# Editing a nanobody against a RelE/ParE family toxin

The surface covered by this nanobody was formed by a short strand and two helices, with hydrophobic side chains bordered by polar and charged ones. It belonged to a type II toxin-antitoxin system RelE/ParE family toxin from Haliscomenobacteraceae. Every structure and binding outcome described here was computed, not measured.

Target sequence: MPTRHILITPAAQAGLTQARDYLNERRDGLGDEFINDFLDVVNPLLSFPDLYPPVRGKIRRGIVNRFRYIFTYIVQDDAIVIARVIHGRTNTEYY

Starting nanobody: DVQLQASGGGSVQAGGSLRLSCVASQNIFNFYSMGWYRQVPGSQRERVALILWNFIDPAGSVEGRFTISRDNAKNSIYLQMNNLKPEDSAVYYCRARFGKEYWGQGTQVTVSS

Here is the predicted structure of the unmutated complex.
């Protein structure tokens, strides 16, 4: 059996925490719904690591559509490495 | 389907400790989000702690008094509860999410003054 695991980097962990906290400030429990949606879009990568399109080199991008967050990841032999979790309307990549 | 069995609840005096266990019916490894929730009658379930692969996200309301952990070899997660207060009294549920959401039966925790 292929035995890839999900590895969430410190930057992605910070992004998840920021998203959860921001959404909870808007409505109780909304951040938990985001975490659930994130899990649902990431989990298929364990079976289909190339599911979401590349954006630069080995970096691929998935979308948490309901909340308009994106995440980036890299496929390694034994891991799916989640590198960033950011809001889709952030202009950080602009500069 | 995943079946979850929670245990370890009971009665304890304030300041005491309890350790809850939740055993899953199949291997728990990096494929599942697992966590603990609690509920008092008349209230919504409150998230207590969550493990999402290598990310641990405890609820702020317990302020570091509770620690979630995982033992993949035993298909189990645990909740170590220290410095218990009467307001921690509730039914505690373990939860797993893998496409579907699965809940255990719950285990009662009662903390007396």
């Amino acid at each position: 059996m292929p035995t890839r695991h999900i590895l969430i980097t410190p930057a992605a962990q910070a992004g998840l925490t920021q998203a959860r906290d921001y959404l909870n400030e808007r409505r109780d429990g909304l951040g938990d719904e985001f975490i659930n949606d994130f899990l649902d879009v990431v989990n298929p990568l364990l079976s289909f690591p190339d599911l979401y399109p590349p954006v630069r080199g080995k970096i691929r991008r998935g979308i948490v559509n309901r909340f308009r967050y994106i995440f980036t990841y890299i496929v390694q032999d034994d891991a799916i490495v989640i590198a960033r979790v950011i809001h889709g309307r952030t202009n950080t990549e602009y500069y | 389907d995943v079946q979850l069995q929670a245990s370890g609840g009971g009665s304890v005096q304030a300041g005491g400790s309890l350790r809850l266990s939740c055993v899953a019916s199949q291997n728990i490894f990096n494929f599942y989000s697992m966590g603990w929730y609690r509920q008092v009658p008349g209230s919504q379930r409150e998230r207590v702690a969550l493990i999402l692969w290598n990310f641990i996200d405890p609820a702020g309301s317990v302020e570091g008094r509770f620690t979630i952990s995982r033992d993949n070899a035993k298909n189990s997660i645990y909740l170590q509860m220290n410095n218990l207060k009467p307001e921690d009294s509730a039914v505690y549920y373990c939860r797993a999410r893998f496409g579907k959401e699965y809940w255990g039966q719950g285990t009662q925790v009662t903390v007396s003054s």

Residues are numbered sequentially along each chain, without an antibody numbering scheme. Edits always refer to the binder, and each round began from the best design so far.

## CDR1 and CDR2 over the hydrophobic patch

Round 1 tried Y32S, replacing a CDR1 tyrosine that had no stable hold on the target. With Y32S, the binder was expected to bind much more tightly, and the edit was kept. The serine rested against target L39, suggesting that a small residue fitted where the ring could not.

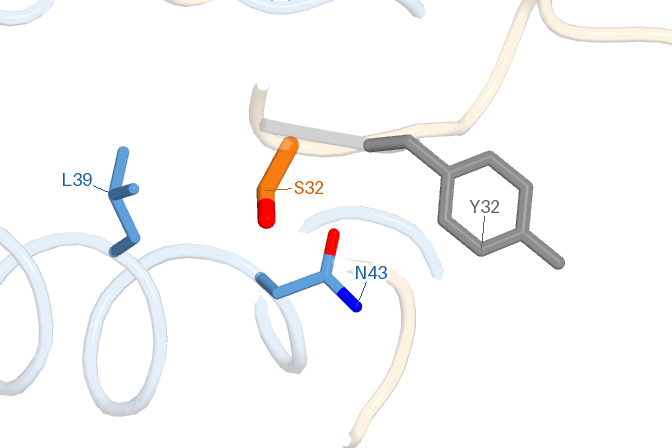
Y32S near target L39 and N43, with the old side chain gray, the new one orange and target residues blue. In every panel, a dashed line is a polar contact in that particular model; the text goes by what most predictions agree on, which may be fewer bonds.

Round 2 tested W53M in CDR2, where tryptophan covered target I6, I8, L39 and V42. The binder ended up binding far worse in the prediction, and tryptophan stayed. No reliable pose emerged; a flexible methionine probably could not replace the broad ring.

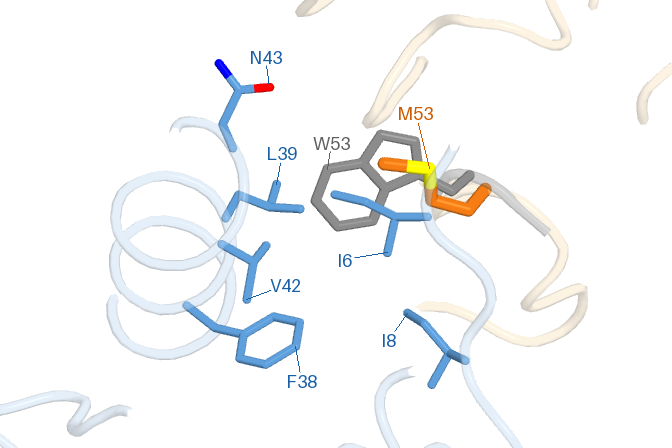
W53M with target I6, I8, L39 and V42.

Round 3 combined L52I/W53Y/F55W. Binder L52 had touched target L39, W53 the same hydrophobic patch as before, and F55 target Q13 and L16. Once these were in the sequence, predicted affinity was higher, and all three were carried forward. I52 made only glancing contact, Y53 lay against target I6 and L39 and hydrogen-bonded to N43, and W55 retained the phenylalanine's partners. The new bond may have helped, but no single edit could be credited.

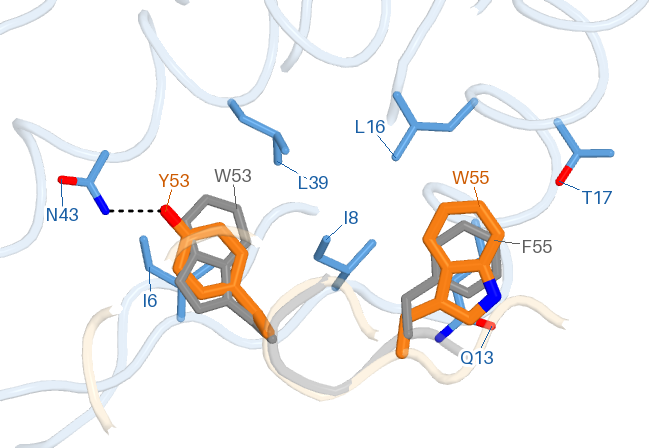
W53Y and F55W with target I6, Q13, L16, L39 and N43.

## The helix bearing target N36 and L39

Round 4 introduced N30A/S33R/R95K. In CDR1, N30 had leaned on target L46 and S33 had grazed L39; in CDR3, R95 had hydrogen-bonded to target N36. The combination yielded a looser predicted binder and was dropped. R33 reached target N36 and L39, but A30 only brushed the surface, K95 lost its hold, and framework R47 lost its salt bridge to target D32. These losses may have outweighed the gains.

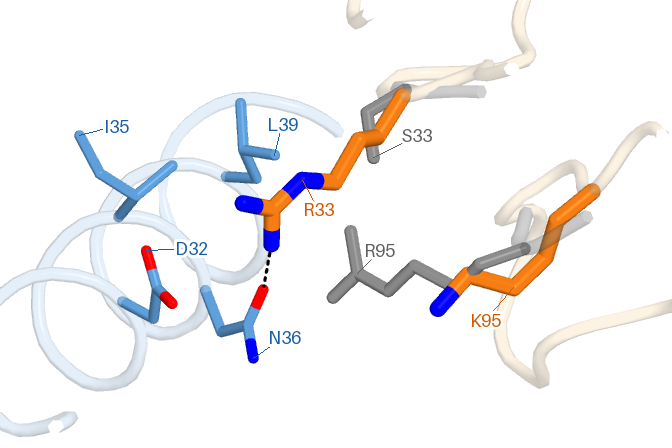
S33R and R95K with target D32, I35, N36 and L39.

Round 5 made S33P alone, at the serine skimming target L39. With proline, the binder was expected to bind less tightly, so serine remained. P33 pressed against target L39, but binder S32 lost that contact and R95 lost its bond to target N36. The rigid proline may have displaced its neighbours.

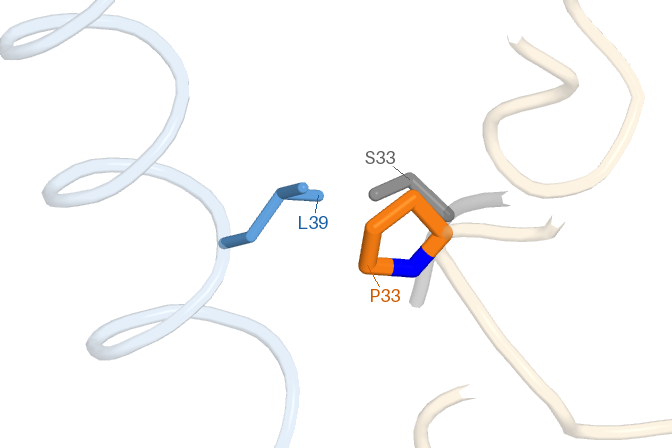
S33P beside target L39.

Round 6 tried Y53F, removing the hydroxyl that bonded to target N43. The modelled binder ended up binding worse, and tyrosine stayed. Phenylalanine touched target I6, I8, L39 and V42, yet this wider contact apparently did not repay the lost hydrogen bond.

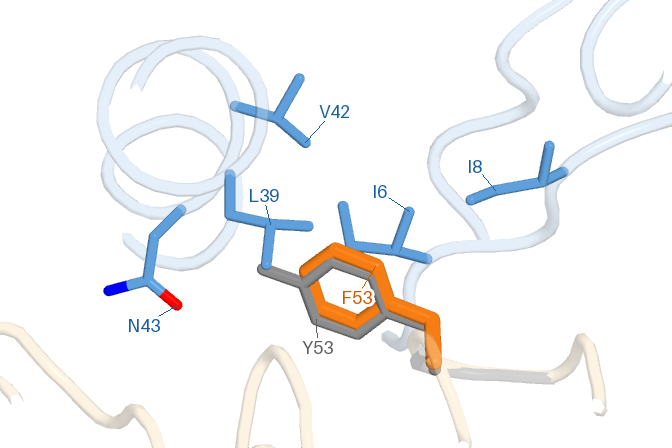
Y53F with target I6, I8, L39, V42 and N43.

## The flanks of CDR2 and the CDR1 rim

Round 7 tested L50F at a CDR2 leucine that just reached target R20. Once it was in the sequence, predicted affinity was lower, and the edit was discarded. Phenylalanine made the same faint contact, leaving the decline unexplained.

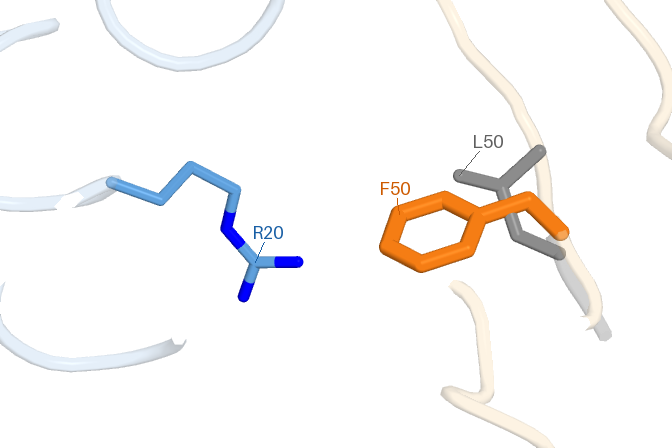
L50F near target R20.

Round 8 made I52M, where isoleucine lightly touched target I8, I35 and L39. This yielded a binder predicted to match the best design so far, which stood. Methionine settled against target I35, F38 and L39, and binder F31 gained contacts, while S32 lost target L39. The changes may have cancelled out.

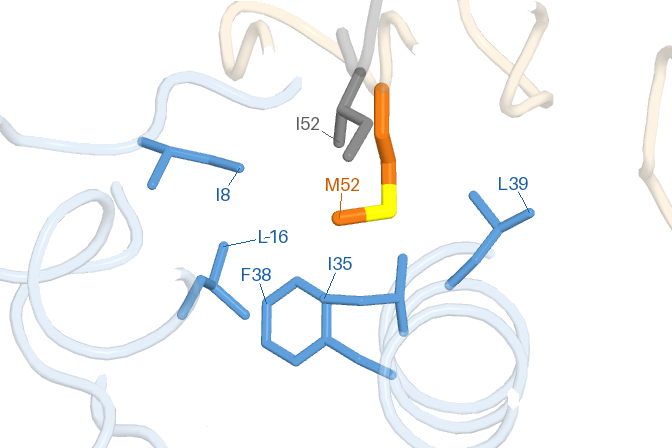
I52M with target I8, I35, F38 and L39.

Round 9 tried N30S at the asparagine resting on target L46. With N30S, the binder was expected to bind about as tightly, and it was not adopted. Serine only brushed target N43 and L46, while binder E101 gained a hydrogen bond to target N36. The asparagine's contact seemed dispensable.

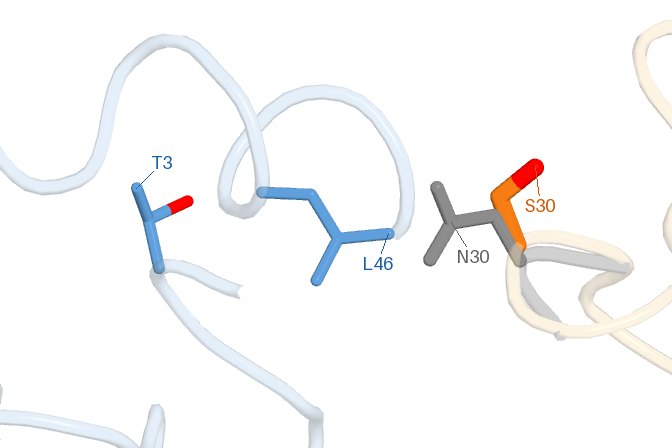
N30S with target T3 and L46.

Round 10 reversed a CDR2 charge with D57K, where aspartate formed a salt bridge with target R20. The binder ended up binding about as well as before in the model, and aspartate stayed. Lysine found no lasting partner. Either the bridge contributed little, or new contacts from binder N30, S32 and Y53 compensated.

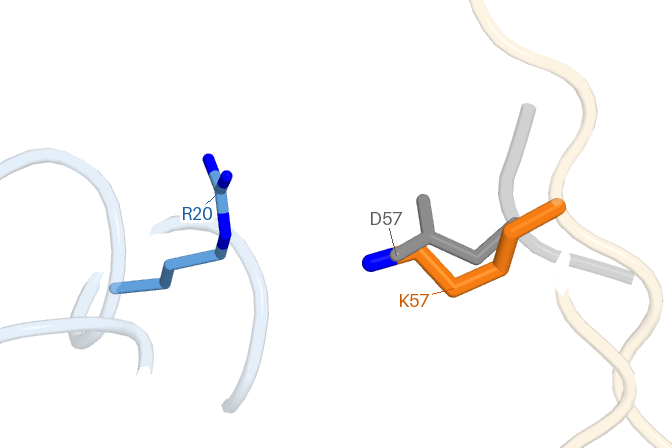
D57K near target R20.

## Along the helix to target D40 and N43

Round 11 combined S32P/L50Y/Y53F. Binder S32 had touched target L39, L50 had grazed R20, and Y53 had bonded to N43. With these in the sequence, predicted affinity was lower, and none was kept. P32 contacted target L39 and N43, and Y50 hydrogen-bonded to R20. The missing hydroxyl at position 53, costly by itself in round 6, was a plausible cause.

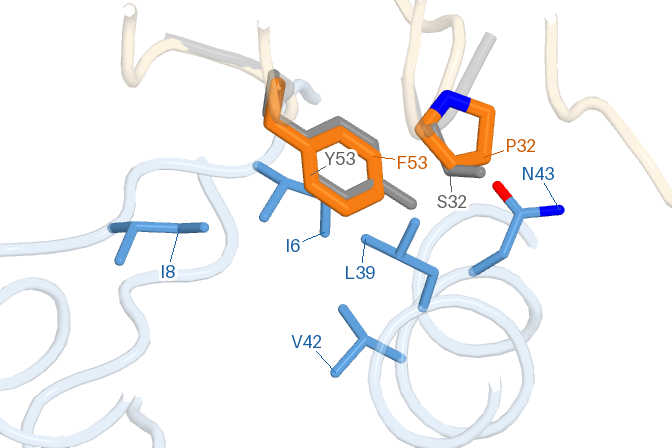
S32P and Y53F with target I6, L39, V42 and N43.

Round 12 tested S32P/Y53F/R97K, revisiting those contacts with target L39 and N43. In CDR3, R97 had lain against target N36 and formed a salt bridge with D40. The set yielded a looser predicted binder and was set aside. Lysine preserved the bridge and P32 again reached target N43, so suspicion fell on Y53F, although the effects were not separated.

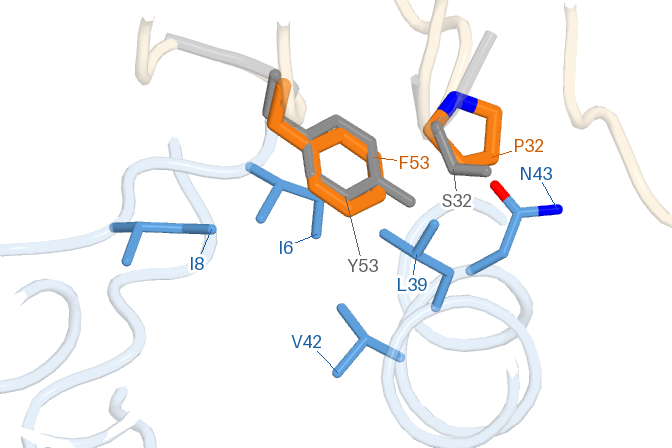
S32P and Y53F with target I6, I8, L39, V42 and N43.

Round 13 made R97T at the arginine paired with target D40. With threonine, the binder was expected to bind less tightly, so arginine remained. The short, neutral side chain engaged neither target N36 nor D40, and other contacts shifted. Reach and positive charge probably mattered here.

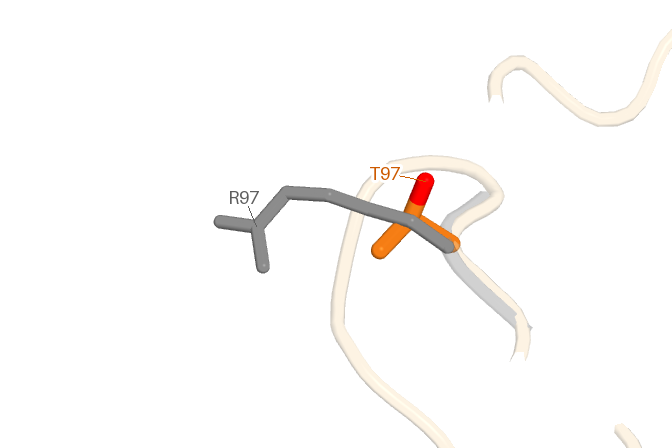
R97T, with the old binder laid onto the new pose and no target residue close enough to draw.

## The target's N-terminal strand and its surroundings

Round 14 tried F29T, replacing a CDR1 ring that skimmed target T3, R4 and H5. The binder ended up with about the same predicted binding, and phenylalanine stayed. Threonine made no persistent contact, suggesting that this edge contributed little.

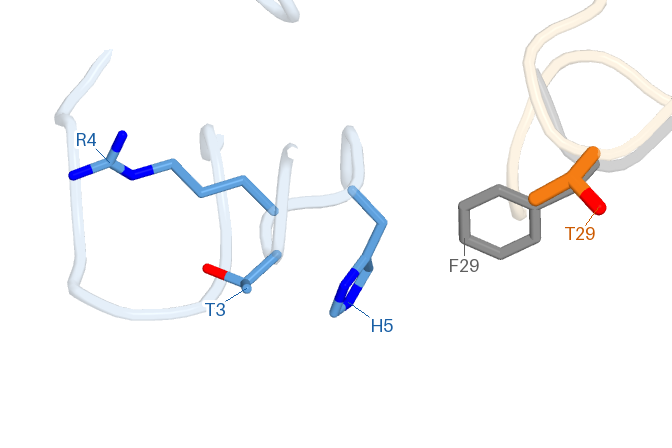
F29T with target T3, R4 and H5.

Round 15 tested Y53L at the tyrosine spanning target I6, L39 and N43. Once leucine was in the sequence, predicted affinity was far lower, and the edit was dropped. It touched target I6, I8 and L39 but offered neither ring nor hydroxyl. As with methionine, hydrophobicity alone appeared insufficient.

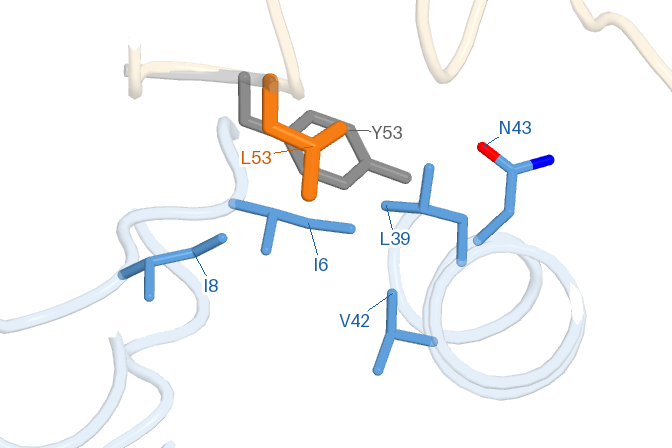
Y53L with target I6, I8, L39, V42 and N43.

Round 16 introduced N30F/S32A/I52P. Binder N30 had contacted target L46, S32 had contacted L39, and I52 had grazed I8, I35 and L39. Together the edits yielded a far looser predicted binder and were discarded. The complex could not be modelled with confidence. Added bulk at 30 or a backbone constrained at 52 might have been responsible, but neither was tested alone.

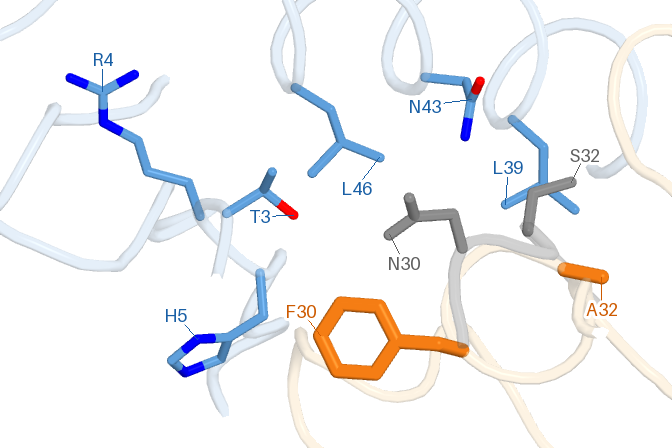
N30F and S32A, with the variant laid onto the earlier design's pose, near target T3, L39, N43 and L46.

Round 17 combined L50F/N54H/W55F in CDR2. Binder L50 had brushed target R20, N54 had touched L7 and hydrogen-bonded to the backbone of I8, and W55 had covered Q13 and L16. With these edits, the binder was expected to bind far less tightly, and none was retained. F50 lost contact, H54 merely grazed target I6, and F55 kept only Q13. Losing the backbone bond probably hurt, though L50F had also been unfavorable alone.

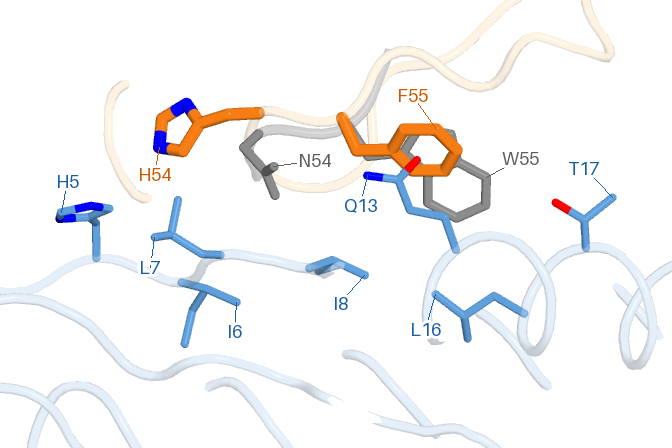
N54H and W55F with target I6, L7, I8, Q13 and L16.

## Loop positions beside the interface

Round 18 made E101G at a CDR3 glutamate with no consistent target contact. The modelled binder ended up binding worse, and glutamate stayed. Glycine made no contact either, but binder R95 lost its bond to target N36, perhaps because the loop became more flexible.

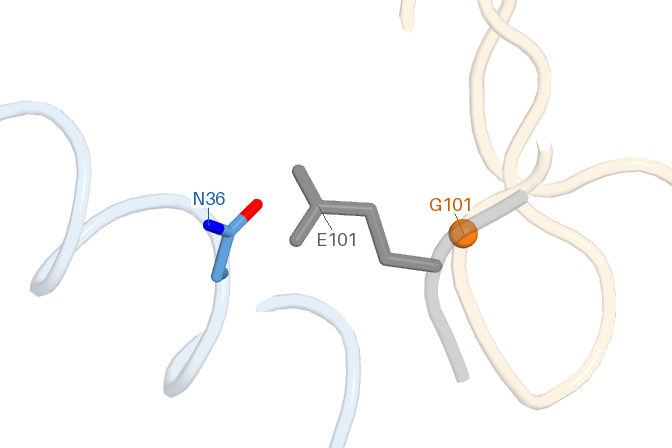
E101G near target N36.

Round 19 tried P58I at a CDR2 proline that also lacked a stable target contact. Once it was in the sequence, predicted affinity was higher, and the edit was kept. Isoleucine did not engage the target, but binder I52 settled onto target L39 while R47 lost its salt bridge to target D32. The loop may have adjusted, although the contacts did not clearly explain the gain.

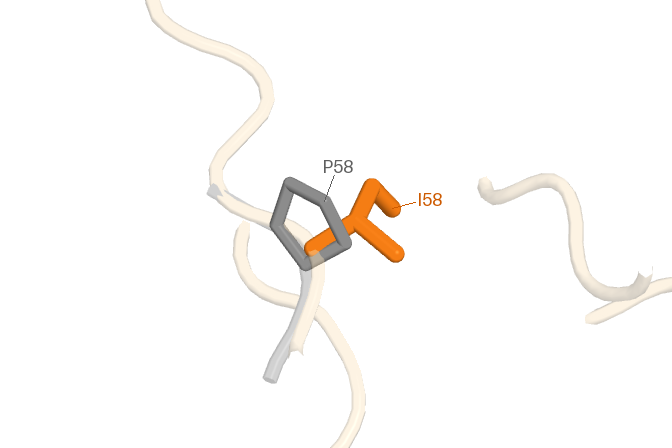
P58I, with no target residue close enough to draw.

## The assembled interface

The best design overall carried Y32S/L52I/W53Y/F55W/P58I. It had a confidently modelled interface and was predicted to bind far better than the starting nanobody.

Final nanobody: DVQLQASGGGSVQAGGSLRLSCVASQNIFNFSSMGWYRQVPGSQRERVALIIYNWIDIAGSVEGRFTISRDNAKNSIYLQMNNLKPEDSAVYYCRARFGKEYWGQGTQVTVSS

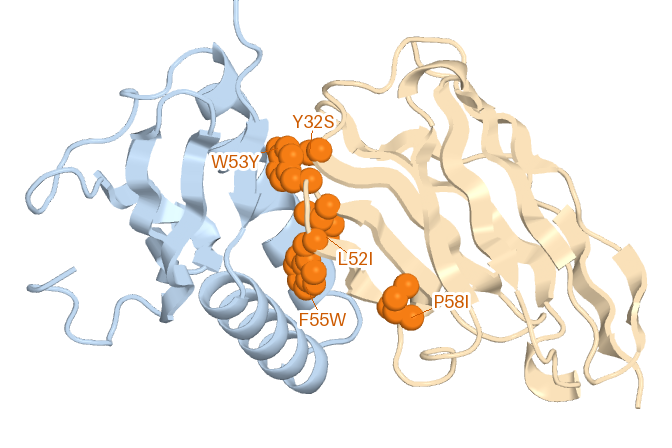
The whole final complex, with the target pale blue, the binder pale orange and side chains differing from the start as orange spheres.

The predictions favored an aromatic ring at binder position 53, over target I6 and L39, preferably a tyrosine able to bond to N43. Nearby, they favored serine over tyrosine at 32 and a long, positive side chain at 97 facing target D40. The preferred design also held asparagine at 54 against the backbone of target I8, tryptophan at 55 over Q13 and L16, and arginine at 95 bonded to N36, although these positions were only edited in combinations. Isoleucine or methionine served at 52, and isoleucine was favored over proline at 58.

Binder positions 29, 30 and 57 tolerated the single edits tried. The predictions argued against methionine, leucine or phenylalanine at 53, proline at 33, phenylalanine at 50, threonine at 97 and glycine at 101.